Researcher: The target is the phosphoenolpyruvate-dependent sugar phosphotransferase system protein EIIA 2, from Pseudomonadota.
Target sequence: MNGLCSLLKPDNVLLGISPSSKKRIFEQASQTLSLIYGLDRKEIFDGLFARERLGSTYLDHGIALPHCRLPNIKEPCCLFVKLHGELESDRPGEPAVSAFFFLIAPEEAASEHLALLASAAEVFSDDTLREKLLAASSADTFCGTLRSWCSVQPSDKA
The binder is a 91-residue minibinder, and it is the first baseline.
Starting binder sequence: MSSRQRVEVFLVVLNAMMVDGLGSPETQAALRERFGFDRLEFSDDVVTADLPYDDLLAALSSSRMSAFDYEFVDLDDGRRARVRFRRRRRR

Structure prediction before any mutation:
Amino acid sequence: MNGLCSLLKPDNVLLGISPSSKKRIFEQASQTLSLIYGLDRKEIFDGLFARERLGSTYLDHGIALPHCRLPNIKEPCCLFVKLHGELESDRPGEPAVSAFFFLIAPEEAASEHLALLASAAEVFSDDTLREKLLAASSADTFCGTLRSWCSVQPSDKA
Amino acid sequence: MSSRQRVEVFLVVLNAMMVDGLGSPETQAALRERFGFDRLEFSDDVVTADLPYDDLLAALSSSRMSAFDYEFVDLDDGRRARVRFRRRRRR
């Protein structure tokens, strides 16, 4: 089973978020992750923003995969954010973003972090699945769609 | 995963890993197992892989290369490419 399938629950999905600025979206994501996982909001924001400064996390199809590792967490944390519209990139040649998948992993779990990032990239690079997920009108529908997809996949990914 | 998808996912993972280096031996082994490319070698801030040519070109056209520079040569009359991903130094 794709490792993302067990991490994404309705509380981890925000839809219809205003496309204000990257910084404000990262602030909102950090606040939400803080509430879900009981973590320090500032550490989350600083980690994600520091990684973003090193270079783009853009995947394709208007989706970015912001990620980082933090020293004070015991398990992976994630949050999907779909914008109501698009956020223009300040990087030349990079398309506008309409959705973000945030992934935070324990600092010592580099291999697990990369595996989960690969799982997210697989989900959002599947044209049929991605289109269904982006069309979801509720967090419950989003998660139901993802779980349905997971249940018909081979046990391991090729 | 389709061949195209496999290359795209590989580039995302490689870009994330190469921010900090080339990964531990355990991480490198996991990458070889997950992706199954004919060549995947790690040495001196360089990762070398033999990838399907058209899939590489498509993935590179849509990807942002924040952690590495790359160069590649054509193999097998354009069926495959040998690509070298060189880790960028932080500024």

Modeller: Every structure and every change in binding discussed here is computed; none has been measured.

Researcher: Start with Ser66Arg, in the binder's helix 4. What does the serine do, and what follows from the mutation?

Modeller: Ser66 rests against the target's Gly55. With arginine there, the design ranks worse, so the baseline is unchanged. In the model, Arg66 only grazes the target's Gly93 and Glu94. The long, charged side chain probably gains too little from so light a contact to repay the loss of a small, snug one.

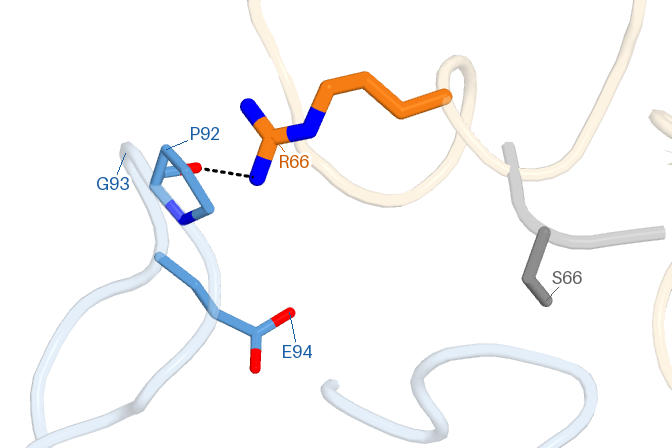
Ser66Arg near the target's Pro92, Gly93 and Glu94, with the old side chain in gray, the new one in orange and the target's residues in blue. Only one of the repeated predictions is pictured each time, with dashes for its possible hydrogen bonds; the text goes by what most predictions agree on, which may be fewer bonds.

Researcher: Next, Ala16Arg. This alanine is in helix 1 and sits against the target's His67. Does a bigger, charged residue help there?

Modeller: The predicted effect is strongly negative, and the baseline stays. Arg16 does make contacts: it hydrogen-bonds to the target's His67 and lies against His67, His113, Leu114 and Leu117. But it also comes close to the target's Arg51, which carries the same charge. That repulsion, together with the bulk, is a likely reason for the drop.

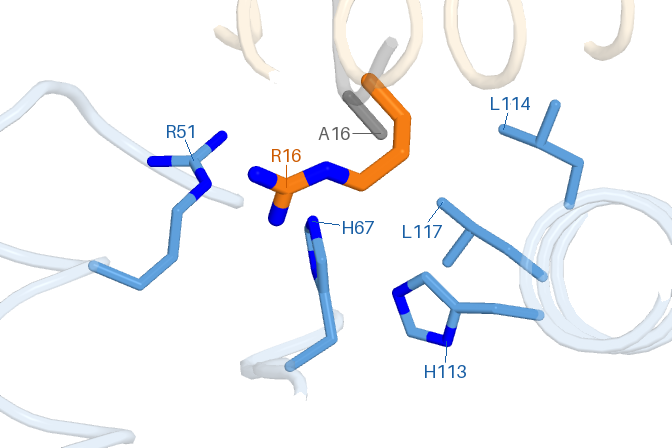
Ala16Arg beside the target's Arg51, His67, His113, Leu114 and Leu117.

Researcher: Thr27Tyr, then, in helix 2. What is the threonine touching?

Modeller: Very little: it makes faint contact with the target's Ser111 and Leu114. The tyrosine design comes out far behind in the prediction, and the baseline holds. Tyr27 itself gains contact with Arg69, Ala110 and Leu114 of the target. Elsewhere, though, the binder's Gln5 loses its hydrogen bond to the target's Ser125, and Val12 no longer touches Leu117. The large ring may be disturbing contacts that matter more than the ones it brings.

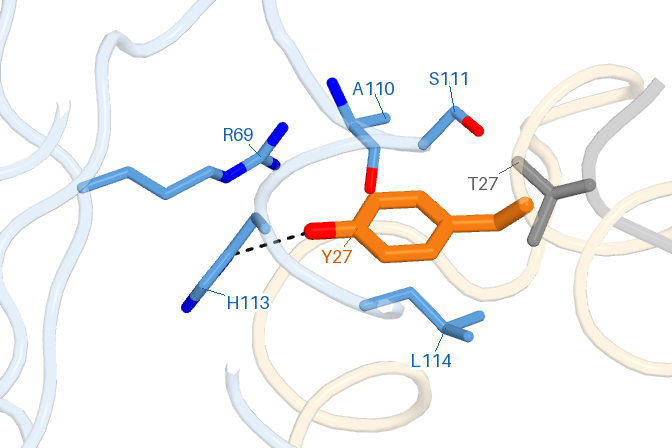
Thr27Tyr near the target's Arg69, Ala110, Ser111, His113 and Leu114.

Researcher: Back to position 16, where the baseline still has alanine against the target's His67. What about Ala16Lys?

Modeller: This design also ranks far worse, and alanine stays. The modelled complex is too uncertain for any contact of Lys16 to be read from it. What can be said is that lysine, like arginine, is long and positively charged, and it probably suits this tight spot no better.

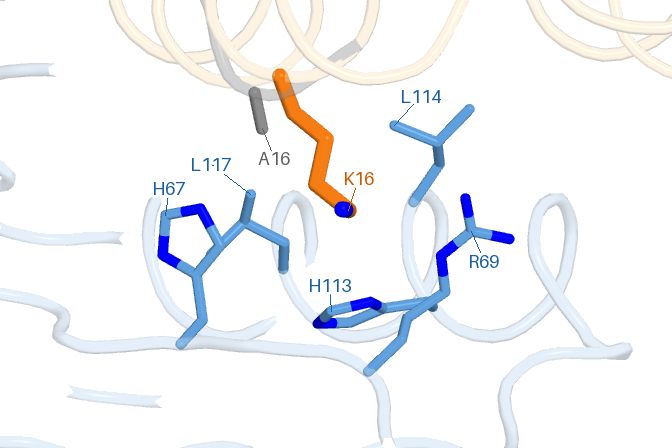
Ala16Lys in the region of the target's His67, Arg69, His113, Leu114 and Leu117.

Researcher: Ala30Asn puts a polar side chain in helix 2. Does the alanine have a role at the interface?

Modeller: A small one, in slight contact with the target's Ser111. The mutation leaves the prediction about level, so it is not carried forward. Asn30 does form a hydrogen bond to Ser111, and the binder's Thr27 now touches that serine too. Meanwhile Ala16 loses its contact with the target's His67. One more polar contact may simply be offset by small shifts elsewhere.

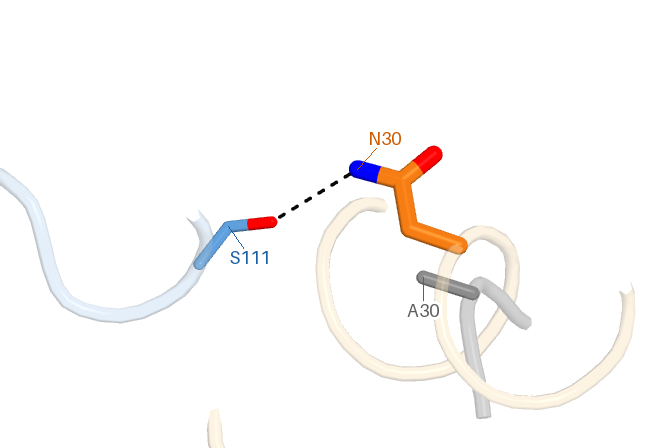
Ala30Asn facing the target's Ser111.

Researcher: Arg64Met, in helix 4. What would the arginine be giving up?

Modeller: A hydrogen bond from its side chain to the backbone of the target's Pro92. The methionine design ranks better, and it becomes the new baseline. Met64 lies against the target's Tyr58 and Leu59, a sensible match for a flexible, nonpolar side chain. The binder also shifts on the target, and its Arg4 now hydrogen-bonds to His61 and to the backbone of Ser125, and forms a salt bridge with Asp127. Some older contacts go, including the salt bridge from the binder's Asp20 to the target's Arg69. With so much moving at once, the gain can't be pinned on Met64's own contacts.

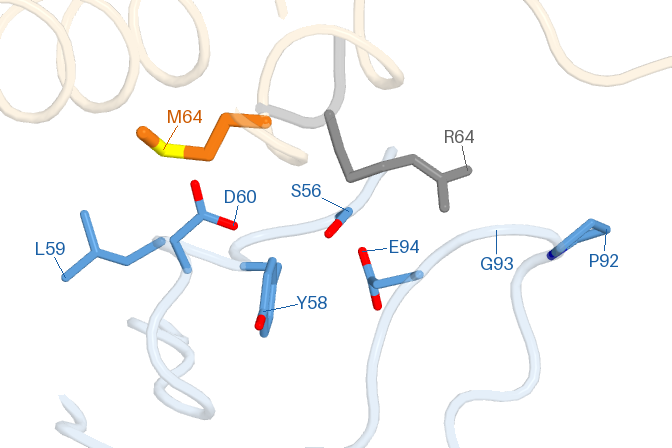
Arg64Met with the target's Ser56, Tyr58, Leu59, Asp60, Pro92, Gly93 and Glu94.

Researcher: With Met64 in the baseline, consider Glu8His in helix 1. Glu8 sits near the target's Asp60, so two negative charges face each other. Does removing one help?

Modeller: Glu8 also hydrogen-bonds to the target's His61 and rests against His61 and Ser125. The histidine design comes out behind in the prediction, and Glu8 stays. His8 keeps only a marginal contact with Asp60, and the binder's Arg4 loses its links to His61, Ser125 and Asp127. Relieving the like charges apparently doesn't make up for the contacts lost.

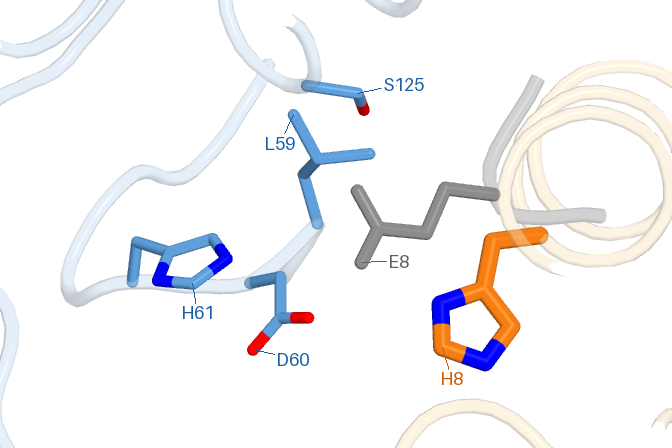
Glu8His beside the target's Leu59, Asp60, His61 and Ser125.

Researcher: Val13Asp places a charge in the middle of helix 1. What surrounds the valine?

Modeller: It sits against the target's Ala118, in a largely nonpolar stretch. The predicted effect of the mutation is strongly negative, and valine remains in the baseline. No reliable placement of the altered binder comes out of the modelling, so there are no new contacts to describe. A negative charge facing a greasy surface is the likely problem.

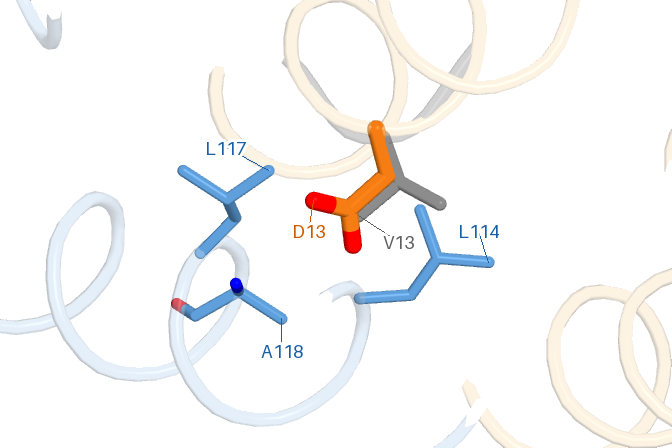
Val13Asp, laid onto the earlier design's pose, near the target's Leu114, Leu117 and Ala118.

Researcher: Arg87His is in strand 4, away from helix 1. What does the arginine hold?

Modeller: Its side chain hydrogen-bonds to the backbone of the target's Leu54. Even so, the histidine design ranks better and becomes the baseline, alongside Met64. His87 has no lasting contact with the target. Elsewhere, the binder's Ala16 is back against His67, and Asp20 trades its links to the target's Arg51 and His67 for a salt bridge with Arg69. Those changes may contribute, but the contacts don't clearly explain the gain.

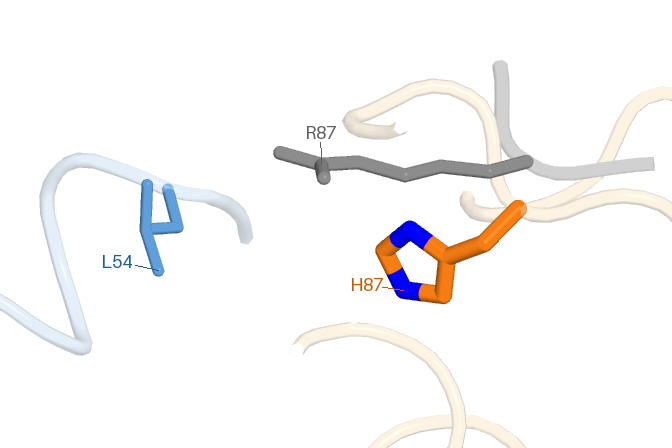
Arg87His near the target's Leu54.

Researcher: Leu22Glu next. The leucine is in a loop and has no steady contact with the target. Can a negative charge find a partner there?

Modeller: It finds one, yet the design ranks worse and the baseline keeps leucine. Glu22 forms a salt bridge with the target's Arg69 and touches Ala110. But the binder's Asp20 gives up its own salt bridge with that same arginine, and Ser63 loses contact with Tyr58. The new acid seems to replace an existing charge pair, not add a second.

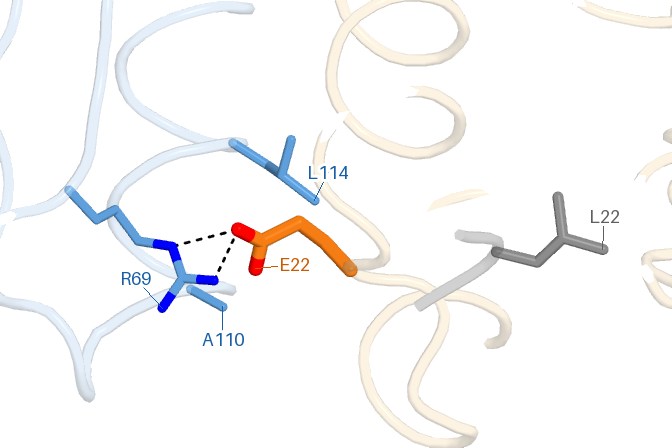
Leu22Glu near the target's Arg69, Ala110 and Leu114.

Researcher: Ser66Arg again, now with Met64 and His87 in place. Does the new setting change anything?

Modeller: In this baseline, Ser66 has no steady contact with the target, so there is less to lose. This time the mutation comes out about even, and serine is kept. Arg66 lies against the target's Gly93, and the backbone of the binder's Asn15 gains a hydrogen bond to Arg51. The contact with a bare glycine probably offers a long, charged side chain little to work with.

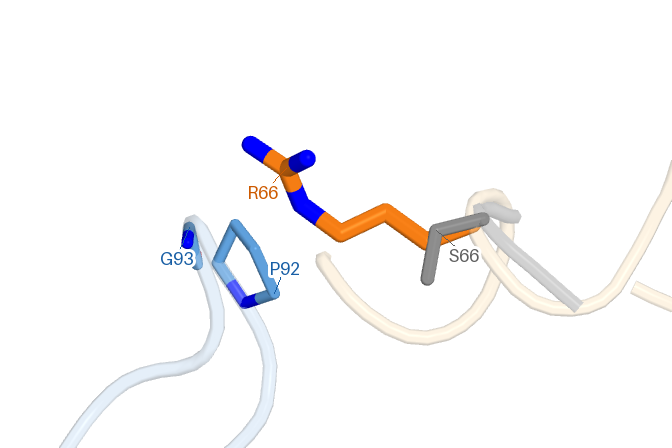
Ser66Arg in the Met64/His87 baseline, near the target's Pro92 and Gly93.

Researcher: Ala16Thr is a gentler change than arginine or lysine: uncharged and only a little larger. Ala16 is again touching the target's His67. Is threonine tolerated?

Modeller: Not well. The design comes out behind in the prediction, though not by the wide margin of the two charged residues, and alanine stays. Thr16 leans on the target's Leu114 and Leu117 instead of His67, and the binder's Asn15 loses its hydrogen bond to Arg51. Since all three replacements are larger than alanine, limited room is a reasonable inference.

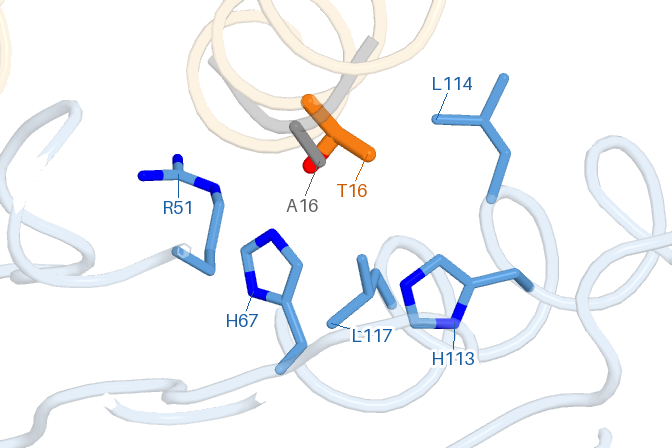
Ala16Thr with the target's Arg51, His67, His113, Leu114 and Leu117.

Researcher: Ser63Tyr, at the start of helix 4. What does the serine contribute?

Modeller: It touches the target's Tyr58 and hydrogen-bonds to Asp60 through both its side chain and its backbone. The tyrosine design ranks about the same, so the baseline doesn't change. Tyr63 spreads over Tyr58, Gly93, Glu94 and Pro95, while the hydrogen bonds to Asp60 go. The binder's Arg4 also loses its polar links, and Gln5 gains hydrogen bonds to Ser125 and to the backbone of Glu122. Broader aromatic contact seems to roughly balance the lost polar contacts.

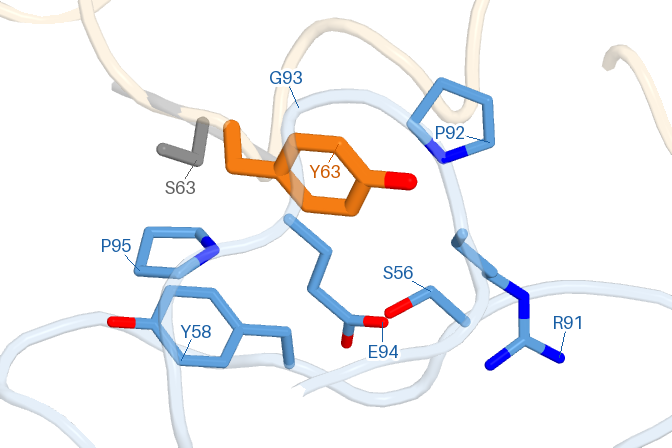
Ser63Tyr near the target's Ser56, Tyr58, Arg91, Pro92, Gly93, Glu94 and Pro95.

Researcher: Met64Gly tests the methionine now in the baseline, which rests against the target's Leu59. What if that side chain is removed?

Modeller: The predicted effect is strongly negative, and Met64 stays. Gly64 keeps only weak contact with Ser56, Tyr58 and Glu94 of the target. Arg4 again loses its links to His61, Ser125 and Asp127, while Gln5 picks up the same two hydrogen bonds as with Tyr63. Glycine has no side chain to fill the space, and it can also loosen a helix, so either effect could be at work.

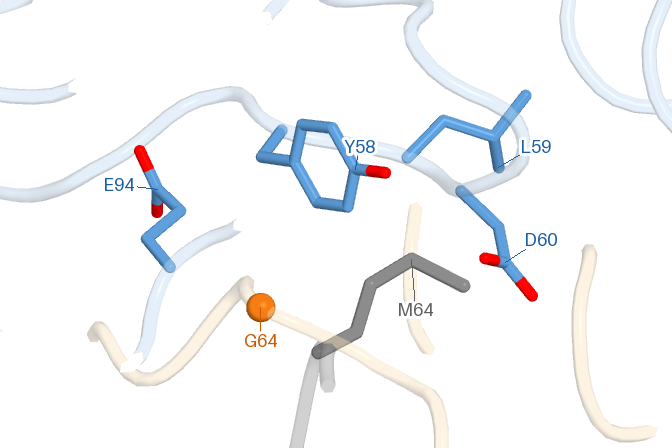
Met64Gly beside the target's Tyr58, Leu59, Asp60 and Glu94.

Researcher: Arg4Tyr changes that arginine directly. What is at stake in helix 1?

Modeller: Arg4 hydrogen-bonds to the target's His61 and to the backbone of Ser125, and forms a salt bridge with Asp127, though it also sits near the like-charged Arg130. The tyrosine design ranks worse, and arginine is retained. Tyr4 stacks up against His61 but has no charge to offer Asp127, which probably costs more than easing the strain with Arg130 returns.

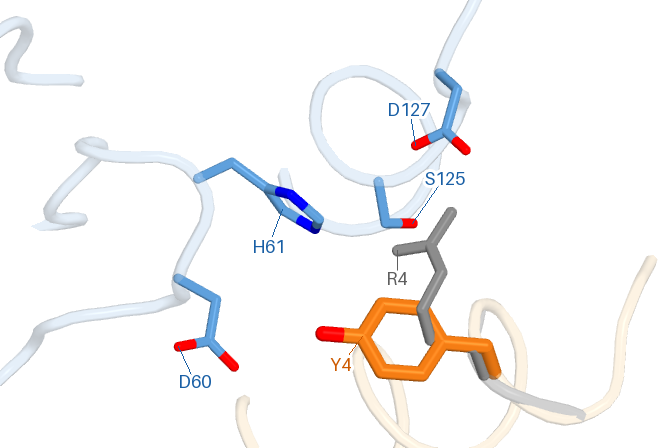
Arg4Tyr near the target's Asp60, His61, Ser125 and Asp127.

Researcher: Which design is the overall best?

Modeller: The starting binder with Arg64Met/Arg87His. It ranks far better than the start in the prediction, and its modelled interface is confident.
Final binder sequence: MSSRQRVEVFLVVLNAMMVDGLGSPETQAALRERFGFDRLEFSDDVVTADLPYDDLLAALSSSMMSAFDYEFVDLDDGRRARVRFRHRRRR

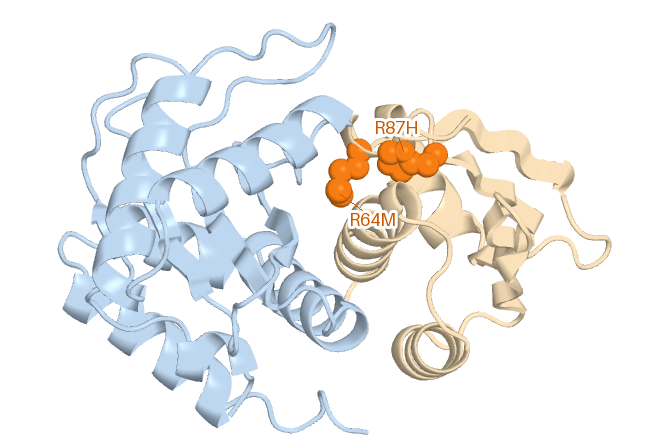
The whole final complex, with the target in pale blue, the binder in pale orange and the side chains that differ from the start as orange spheres.

Researcher: So what does this target want from a binder?

Modeller: The predictions favor a mostly nonpolar face on helix 1. Val9, Val12, Val13 and Met17 cover the target's Leu114, Leu117, Ala118 and Ala121, and an acid at position 13 is one to avoid. Position 16 favors something as small as alanine, because threonine, lysine and arginine all fall behind.

Around that core, charges need the right partners. Arg4 suits Asp127, and Glu8 suits His61 despite the nearby Asp60. Still, Arg4's links also vanish in the Ser63Tyr design, which holds level, so they aren't decisive alone. Asp20 pairs with Arg69 and Arg34 with Glu122, but neither binder residue is tested directly. A second acid near Arg69 doesn't help.

In helix 4, position 64 favors a long, nonpolar side chain near Tyr58 and Leu59: methionine is predicted to beat both arginine and glycine. Position 63 accepts serine or tyrosine, and arginine at position 66 never helps. In helix 2, a bulky ring at position 27 is best avoided, while position 30 is indifferent to asparagine. Histidine is favored over arginine at position 87, for reasons the contacts leave open.